Researcher: The binder covers a stretch of loop and short helix on the surface of ferredoxin from Burkholderia contaminans.

The target sequence is: MSNMDNGLEIHVDPEKCLAYGNCVSIAPDVFDLPSGAKAVILLKREVAAHELEEMQEAVRSCPVRALTIRALESEA

The starting minibinder, 82 residues long, is: SRNRRRRLRYLMKNFARRFLEKFEEGLDPEALFIMAQAIINILKKLKDSEGEEVRRYYEKMRALKEAGDLEGIRRVVEQILN

Computed backbone of the complex, before any changes:
């Protein structure tokens, strides 16, 4: 099991999200909450290394645990 | 960048409207403070590039949230929209 530091991706569960906007305010380049929307949407899925701390903060701050971070895997 | 600043202004207005809507609907104070923190985060990102008025809103909102003053927060949020 070697280093799998290929990158990370972010997932939003639209069934859990209450659209308080906290994650968007923390990471506006990754999340959006369009007017009238009931859940946040993703503008990009990959989490760059310099964005990781921000994403972890967004995940921790979500009151309904609608956000998850997963490792990207290069599997053919 | 110019696109990021434009996006942050859009989010600030959108989130201000959402806050007032939920405040009027009687949403839990805990949830309203979470929504207020979202607005504070946006203001923080704008405060050095959007002029002194935005910086004042940021400082007021921070102080009011620290004091637990939801009605004070509501009043500032209304000013942000107008």
């Amino acid at each position: 099991m070697s280093n799998m530091d290929n990158g990370l991706e972010i997932h939003v569960d639209p069934e859990k999200c209450l659209a308080y906007g906290n994650c968007v305010s923390i990471a506006p380049d990754v999340f959006d909450l369009p007017s009238g929307a009931k859940a946040v949407i993703l503008l990009k899925r990959e989490v760059a290394a310099h964005e990781l701390e921000e994403m972890q903060e967004a995940v921790r701050s979500c009151p309904v645990r609608a956000l998850t971070i997963r490792a990207l895997e290069s599997e053919a | 960048s110019r696109n990021r600043r434009r996006r942050l202004r859009y989010l600030m207005k959108n989130f201000a409207r959402r806050f007032l809507e939920k405040f009027e609907e009687g949403l839990d104070p805990e949830a309203l403070f979470i929504m207020a923190q979202a607005i504070i985060n946006i203001l923080k990102k704008l405060k050095d590039s959007e002029g002194e008025e935005v910086r004042r809103y940021y400082e007021k909102m921070r102080a009011l949230k620290e004091a637990g003053d939801l009605e004070g927060i509501r009043r500032v949020v209304e000013q942000i929209l107008n």

How do they meet?

Modeller: All structures and binding effects here are computed, not measured. Binder helix 1 lays L11 and F15 against a nonpolar patch around target V24, while its arginines reach acidic side chains and exposed backbone. Helix 2 runs across target Y20, G21, S25 and I26.

Researcher: With that as the working design, what does the first step, R4D+R7T+M35I+K45F, do?

Modeller: Predicted binding is far weaker, with no reliable placement of the binder. Its R4, R7 and K45 originally pair with target D29, D32 and E54, while its M35 touches target Y20. Removing positive charges facing an acidic surface probably hurts, though the swaps cannot be separated.

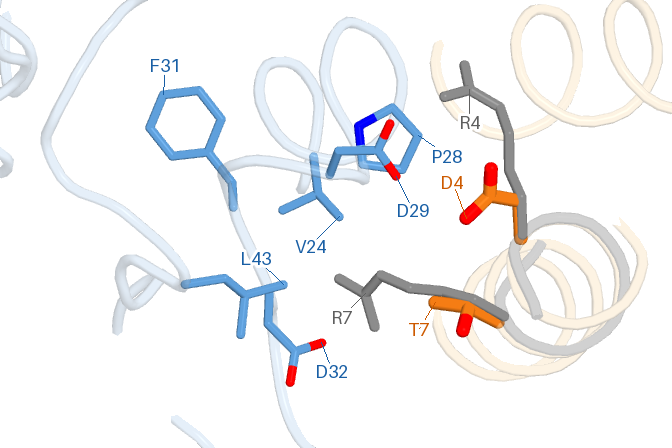
R7T and R4D overlaid on the earlier pose near target D29 and D32, with old side chains gray, new ones orange and target residues blue. Here and below, any dashes link polar atoms that lie close in one sampled model; the text goes by what most predictions agree on, which may be fewer bonds.

Researcher: What about Y57D, in helix 3?

Modeller: Predicted binding is essentially unchanged. Neither residue keeps contact with the target, and the working design retains Y57.

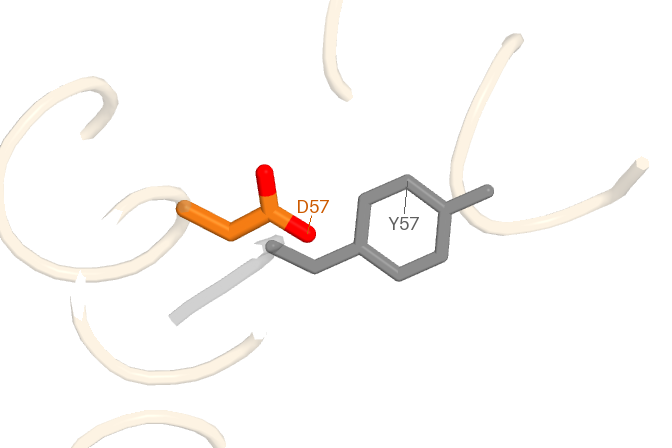
Y57D, with no target residue near enough to draw.

Researcher: And I42L, in helix 2?

Modeller: It leaves predicted binding about the same. Both isomers rest against target S25, suggesting their different branching matters little. The binder keeps I42.

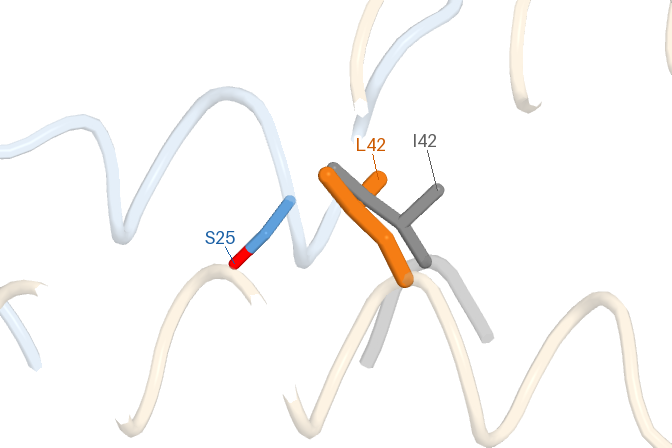
I42L beside target S25.

Researcher: How does Y10W+L11I+M35Q+A38E fare?

Modeller: It is a much poorer predicted binder, without a convincing pose. Beforehand, binder Y10 only grazes the target, while L11 covers target V24 and P28, M35 meets target Y20, and A38 sits against target G21. Glutamate may be too large for that close approach, but any of the swaps could contribute.

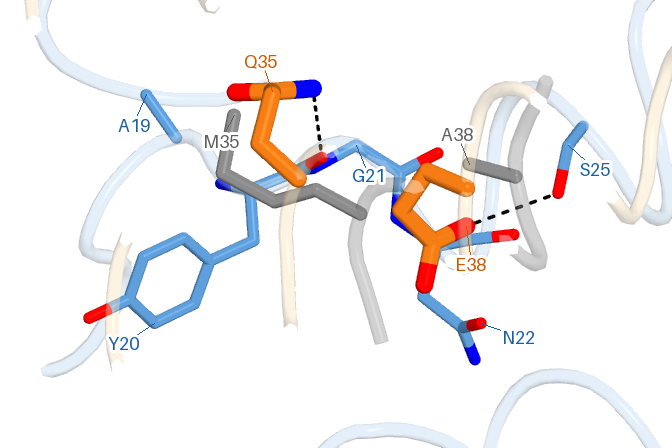
A38E and M35Q near target Y20, G21 and N22.

Researcher: What happens with L11N+F15Y+R18K+K45R?

Modeller: Predicted binding is greatly reduced, and no dependable complex emerges. Binder L11 and F15 normally cover target V24, so adding polar groups there plausibly costs hydrophobic packing. Lysine may also miss the hydrogen bond that binder R18 makes to the backbone of target A37.

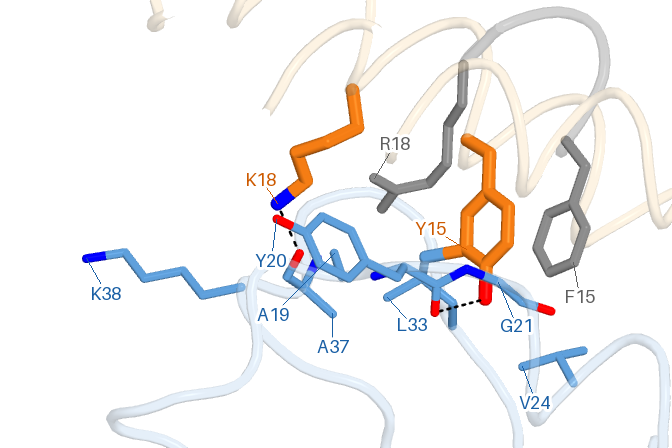
F15Y and R18K near target V24, L33 and A37.

Researcher: And F15D alone?

Modeller: It is predicted to bind far more weakly, with no settled pose. The phenylalanine on helix 1 spans target G21, V24 and L33. Aspartate probably leaves that patch uncovered and puts a charge where shedding water is costly.

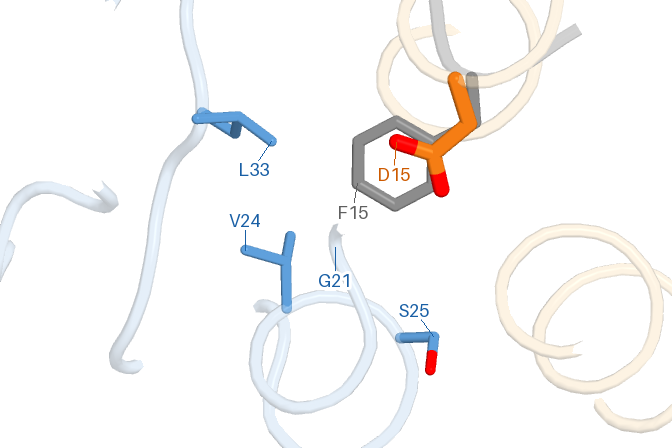
F15D beside target G21, V24 and L33.

Researcher: What does I34Y do in helix 2?

Modeller: Predicted binding is much stronger, and this becomes the working design. Like isoleucine, tyrosine contacts target Y20 and P63, but its backbone also hydrogen-bonds to target N22. A broad aromatic face may fit those target rings better. The gain comes despite binder K45 losing its salt bridge to target E54.

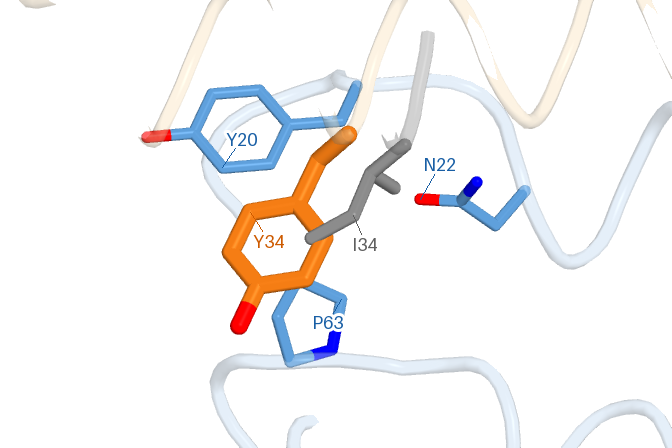
I34Y with target Y20, N22 and P63.

Researcher: How about R7A, in helix 1?

Modeller: Predicted binding is reduced. Arginine pairs with target D32 and hydrogen-bonds to the backbone of target P28 and F31. Alanine, short and uncharged, makes no lasting contact, so R7 stays.

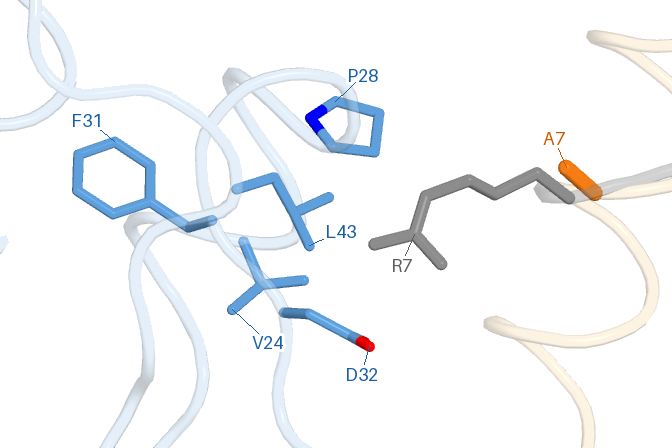
R7A near target P28, F31 and D32.

Researcher: What comes of R18W+A31Y+Y34H+A38H?

Modeller: The variant is a far poorer predicted binder and cannot be placed reliably. In the working design, R18 bonds to the backbone of target A19, A31 and Y34 flank target Y20, and A38 meets target G21 and N22. Replacing both alanines with rings may crowd this snug interface.

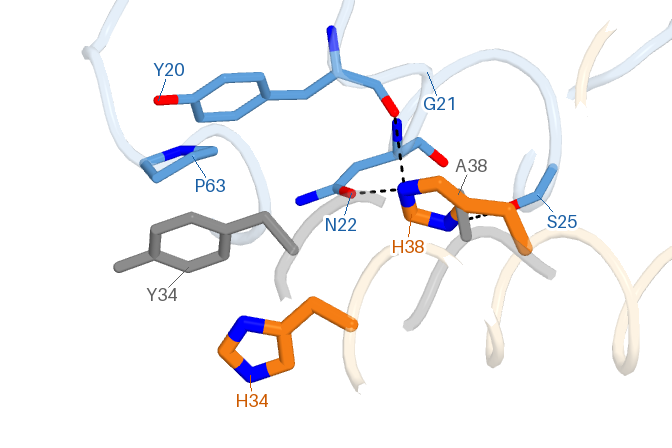
A38H and Y34H near target Y20, G21, N22 and P63.

Researcher: And L11F, in helix 1?

Modeller: It is predicted to bind more weakly. The ring keeps leucine's contact with target V24 and adds target P28 and D32, while binder R4 gains a salt bridge to target E54. However, binder R7 loses its bond to the backbone of target F31, suggesting the extra bulk disturbs a useful neighbour.

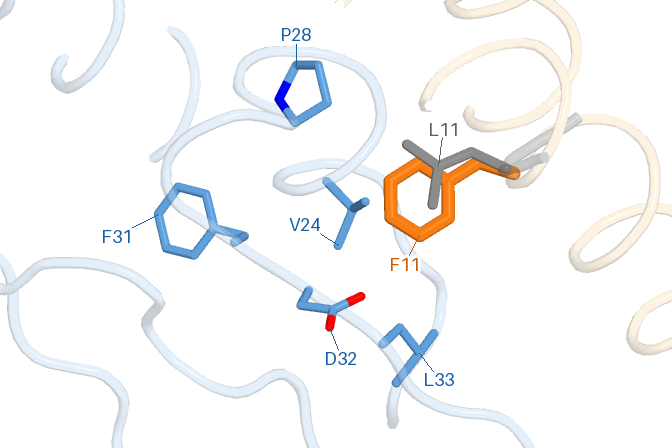
L11F among target V24, P28, F31 and D32.

Researcher: What about the step N3H+K22R+E25Q+L27E?

Modeller: Predicted binding is improved, and all four swaps enter the working design. Binder K22, in helix 1, has no stable contact, whereas R22 lies against target Y20 and hydrogen-bonds to the backbone of target L18 and A19. Binder R18 also gains a bond to the backbone of target P34. The other swapped positions engage the target neither before nor after, so R22 is the likeliest contributor, though it is not tested alone.

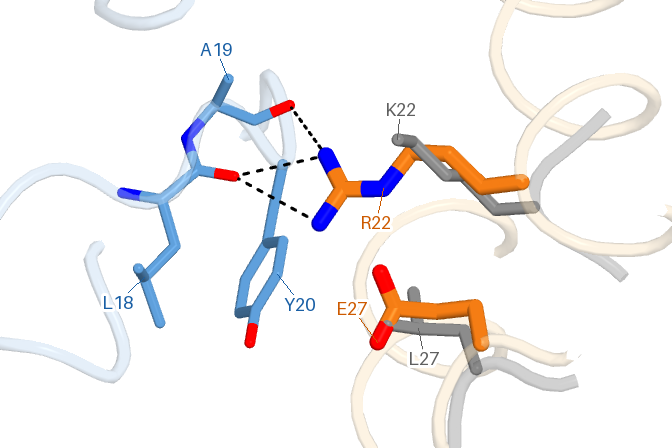
K22R and L27E with target L18, A19 and Y20.

Researcher: What does K45F do by itself?

Modeller: Predicted binding is weaker. This helix 2 lysine leans on target I26, and phenylalanine fails to hold that contact. A flexible, positive side chain may better suit this edge of an acidic target.

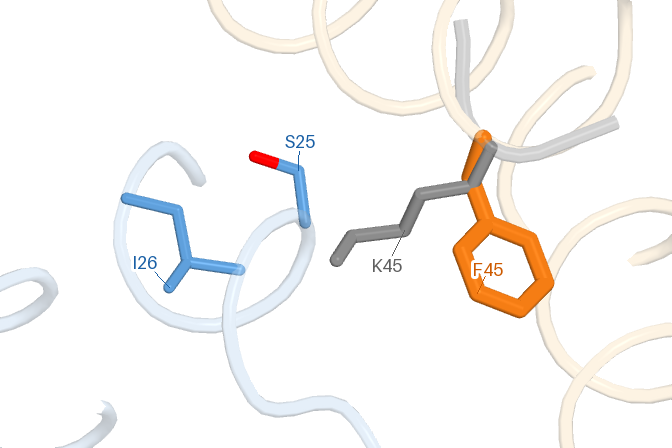
K45F near target S25 and I26.

Researcher: And R4Y+L8M+I42R+K45E?

Modeller: Predicted binding is sharply reduced, leaving the pose uncertain. The swaps remove the arginine paired with target D29 and alter the side chains on target S25 and I26; binder L8 only brushes target P28 beforehand. Charge repulsion or crowding could be responsible.

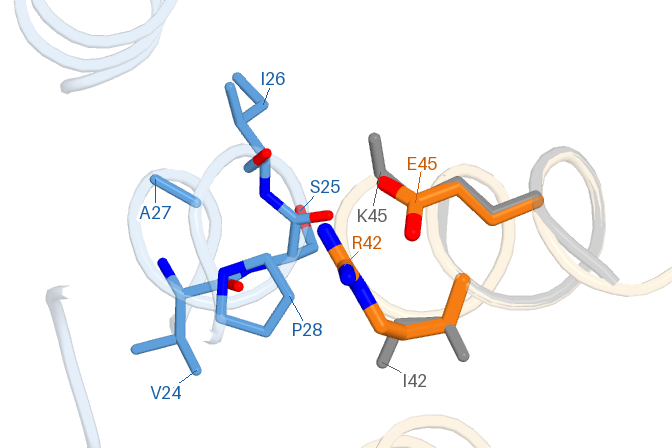
I42R and K45E overlaid on the earlier pose near target S25 and I26.

Researcher: How does A38Q, in helix 2, turn out?

Modeller: It is a much poorer predicted binder, lacking a trustworthy pose. Alanine's methyl group tucks against target G21 and N22, where there is probably no room for glutamine.

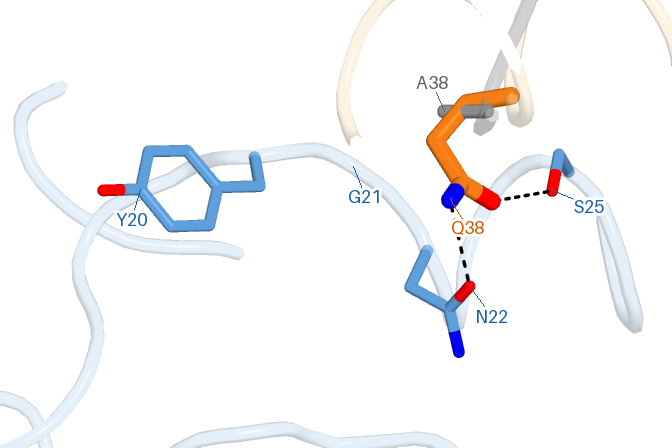
A38Q beside target G21 and N22.

Researcher: What about Y34L?

Modeller: Predicted binding is far weaker. Leucine still touches target Y20 and P63 and keeps the backbone bond to target N22. Elsewhere, though, binder R22 comes off target Y20, and binder R18 loses its bond to target P34. The tyrosine may help seat the wider interface.

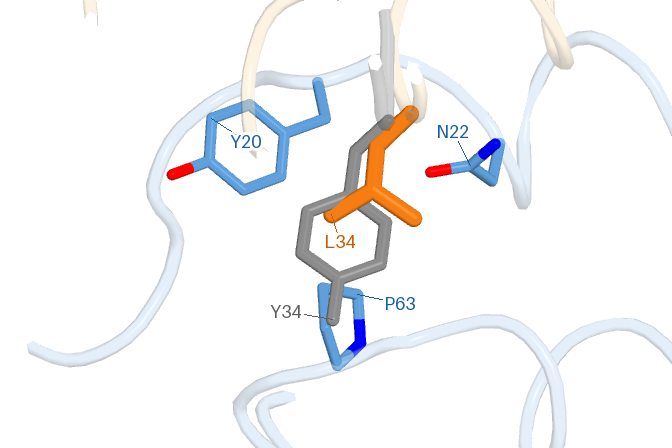
Y34L with target Y20, N22 and P63.

Researcher: And N14Q+A31L+Y34L+M35W?

Modeller: This variant is predicted to bind much more weakly, with no clear docking arrangement. It lengthens binder N14, which bonds to the backbone of target L33, and reshapes the side chains around target Y20. Y34L is already costly alone, so the others' effects remain unclear.

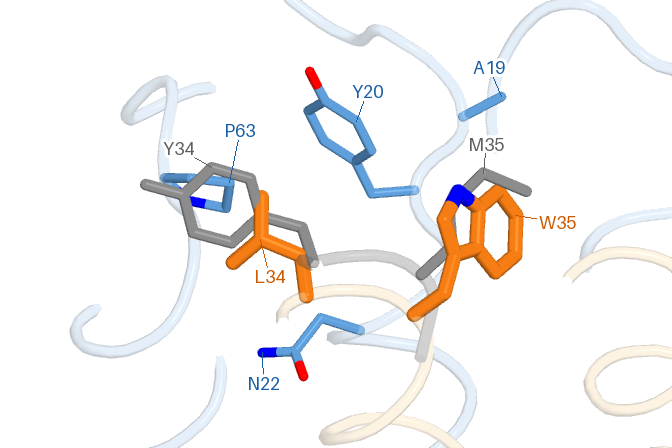
Y34L and M35W near target Y20 and P63.

Researcher: What does A38L give?

Modeller: Predicted binding is greatly reduced, with no credible pose. Nonpolar leucine fares like polar glutamine, which points to size as the problem opposite target G21 and N22.

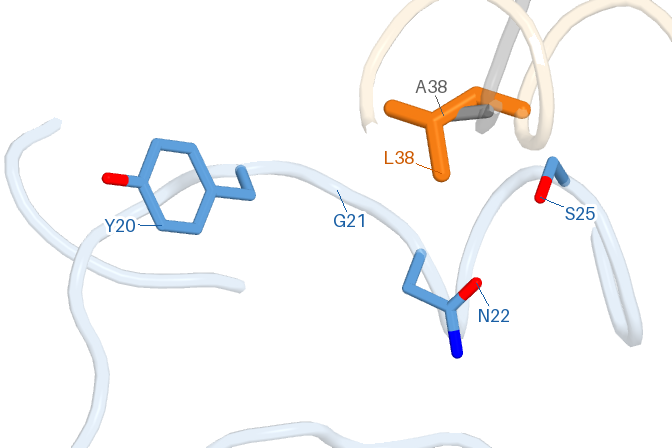
A38L beside target G21 and N22.

Researcher: How does L11F+N14D+R18Y+Y34F compare?

Modeller: It is a far poorer predicted binder. Binder F34 keeps tyrosine's contacts, and F11 touches target V24 and L33. But binder D14 and Y18 lose their predecessors' hydrogen bonds to the target backbone, with Y18 merely skimming target A19. Binder R7 trades target F31 and D32 for D29, and binder F15 trades target V24 for Y20. Helix 1 seems to shift, and a new bond from binder K45 to the backbone of target I26 does not compensate.

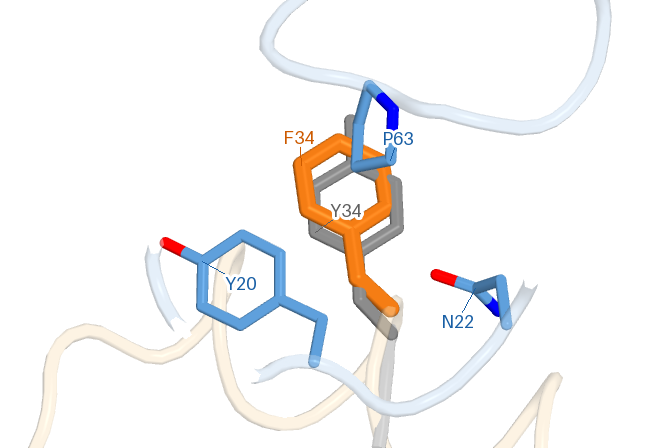
Y34F with target Y20, N22 and P63.

Researcher: Which design comes out best overall?

Modeller: The one carrying N3H+K22R+E25Q+L27E+I34Y, which has a confidently modelled interface and is predicted to bind far more tightly than the start.

Its sequence is: SRHRRRRLRYLMKNFARRFLERFEQGEDPEALFYMAQAIINILKKLKDSEGEEVRRYYEKMRALKEAGDLEGIRRVVEQILN

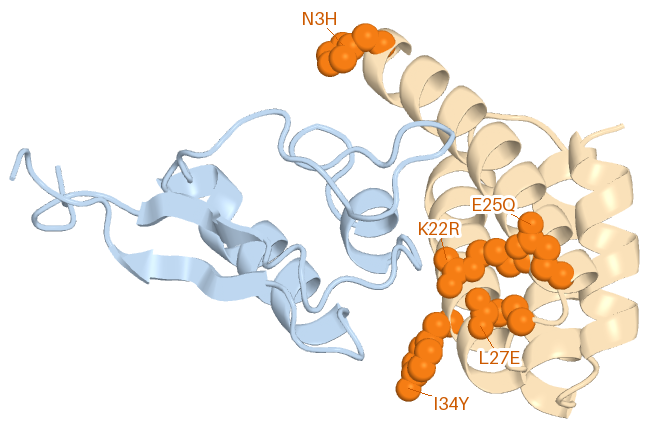
The whole final complex, with the target pale blue, the binder pale orange and side chains changed from the start as orange spheres.

Researcher: What does this target want from a binder?

Modeller: The predictions favor a closely fitted hydrophobic centre. On helix 1, that means F15 over target G21, V24 and L33, beside leucine rather than phenylalanine at binder position 11. On helix 2, it means Y34 against target Y20 and P63, with A31 and M35 alongside, and a tiny A38 facing target G21 and N22.

Around that centre, they favor hydrogen-bond donors and positive charge. Binder R7, N14, R18 and R22 reach exposed target backbone, binder R4 and R7 pair with target D29 and D32, and binder K45 rests on target I26. Binder position 42 accepts isoleucine or leucine.

They argue against an acid at binder position 15, bulk at 38, an aliphatic replacement for Y34, and stripping away the basic side chains at 7 and 45.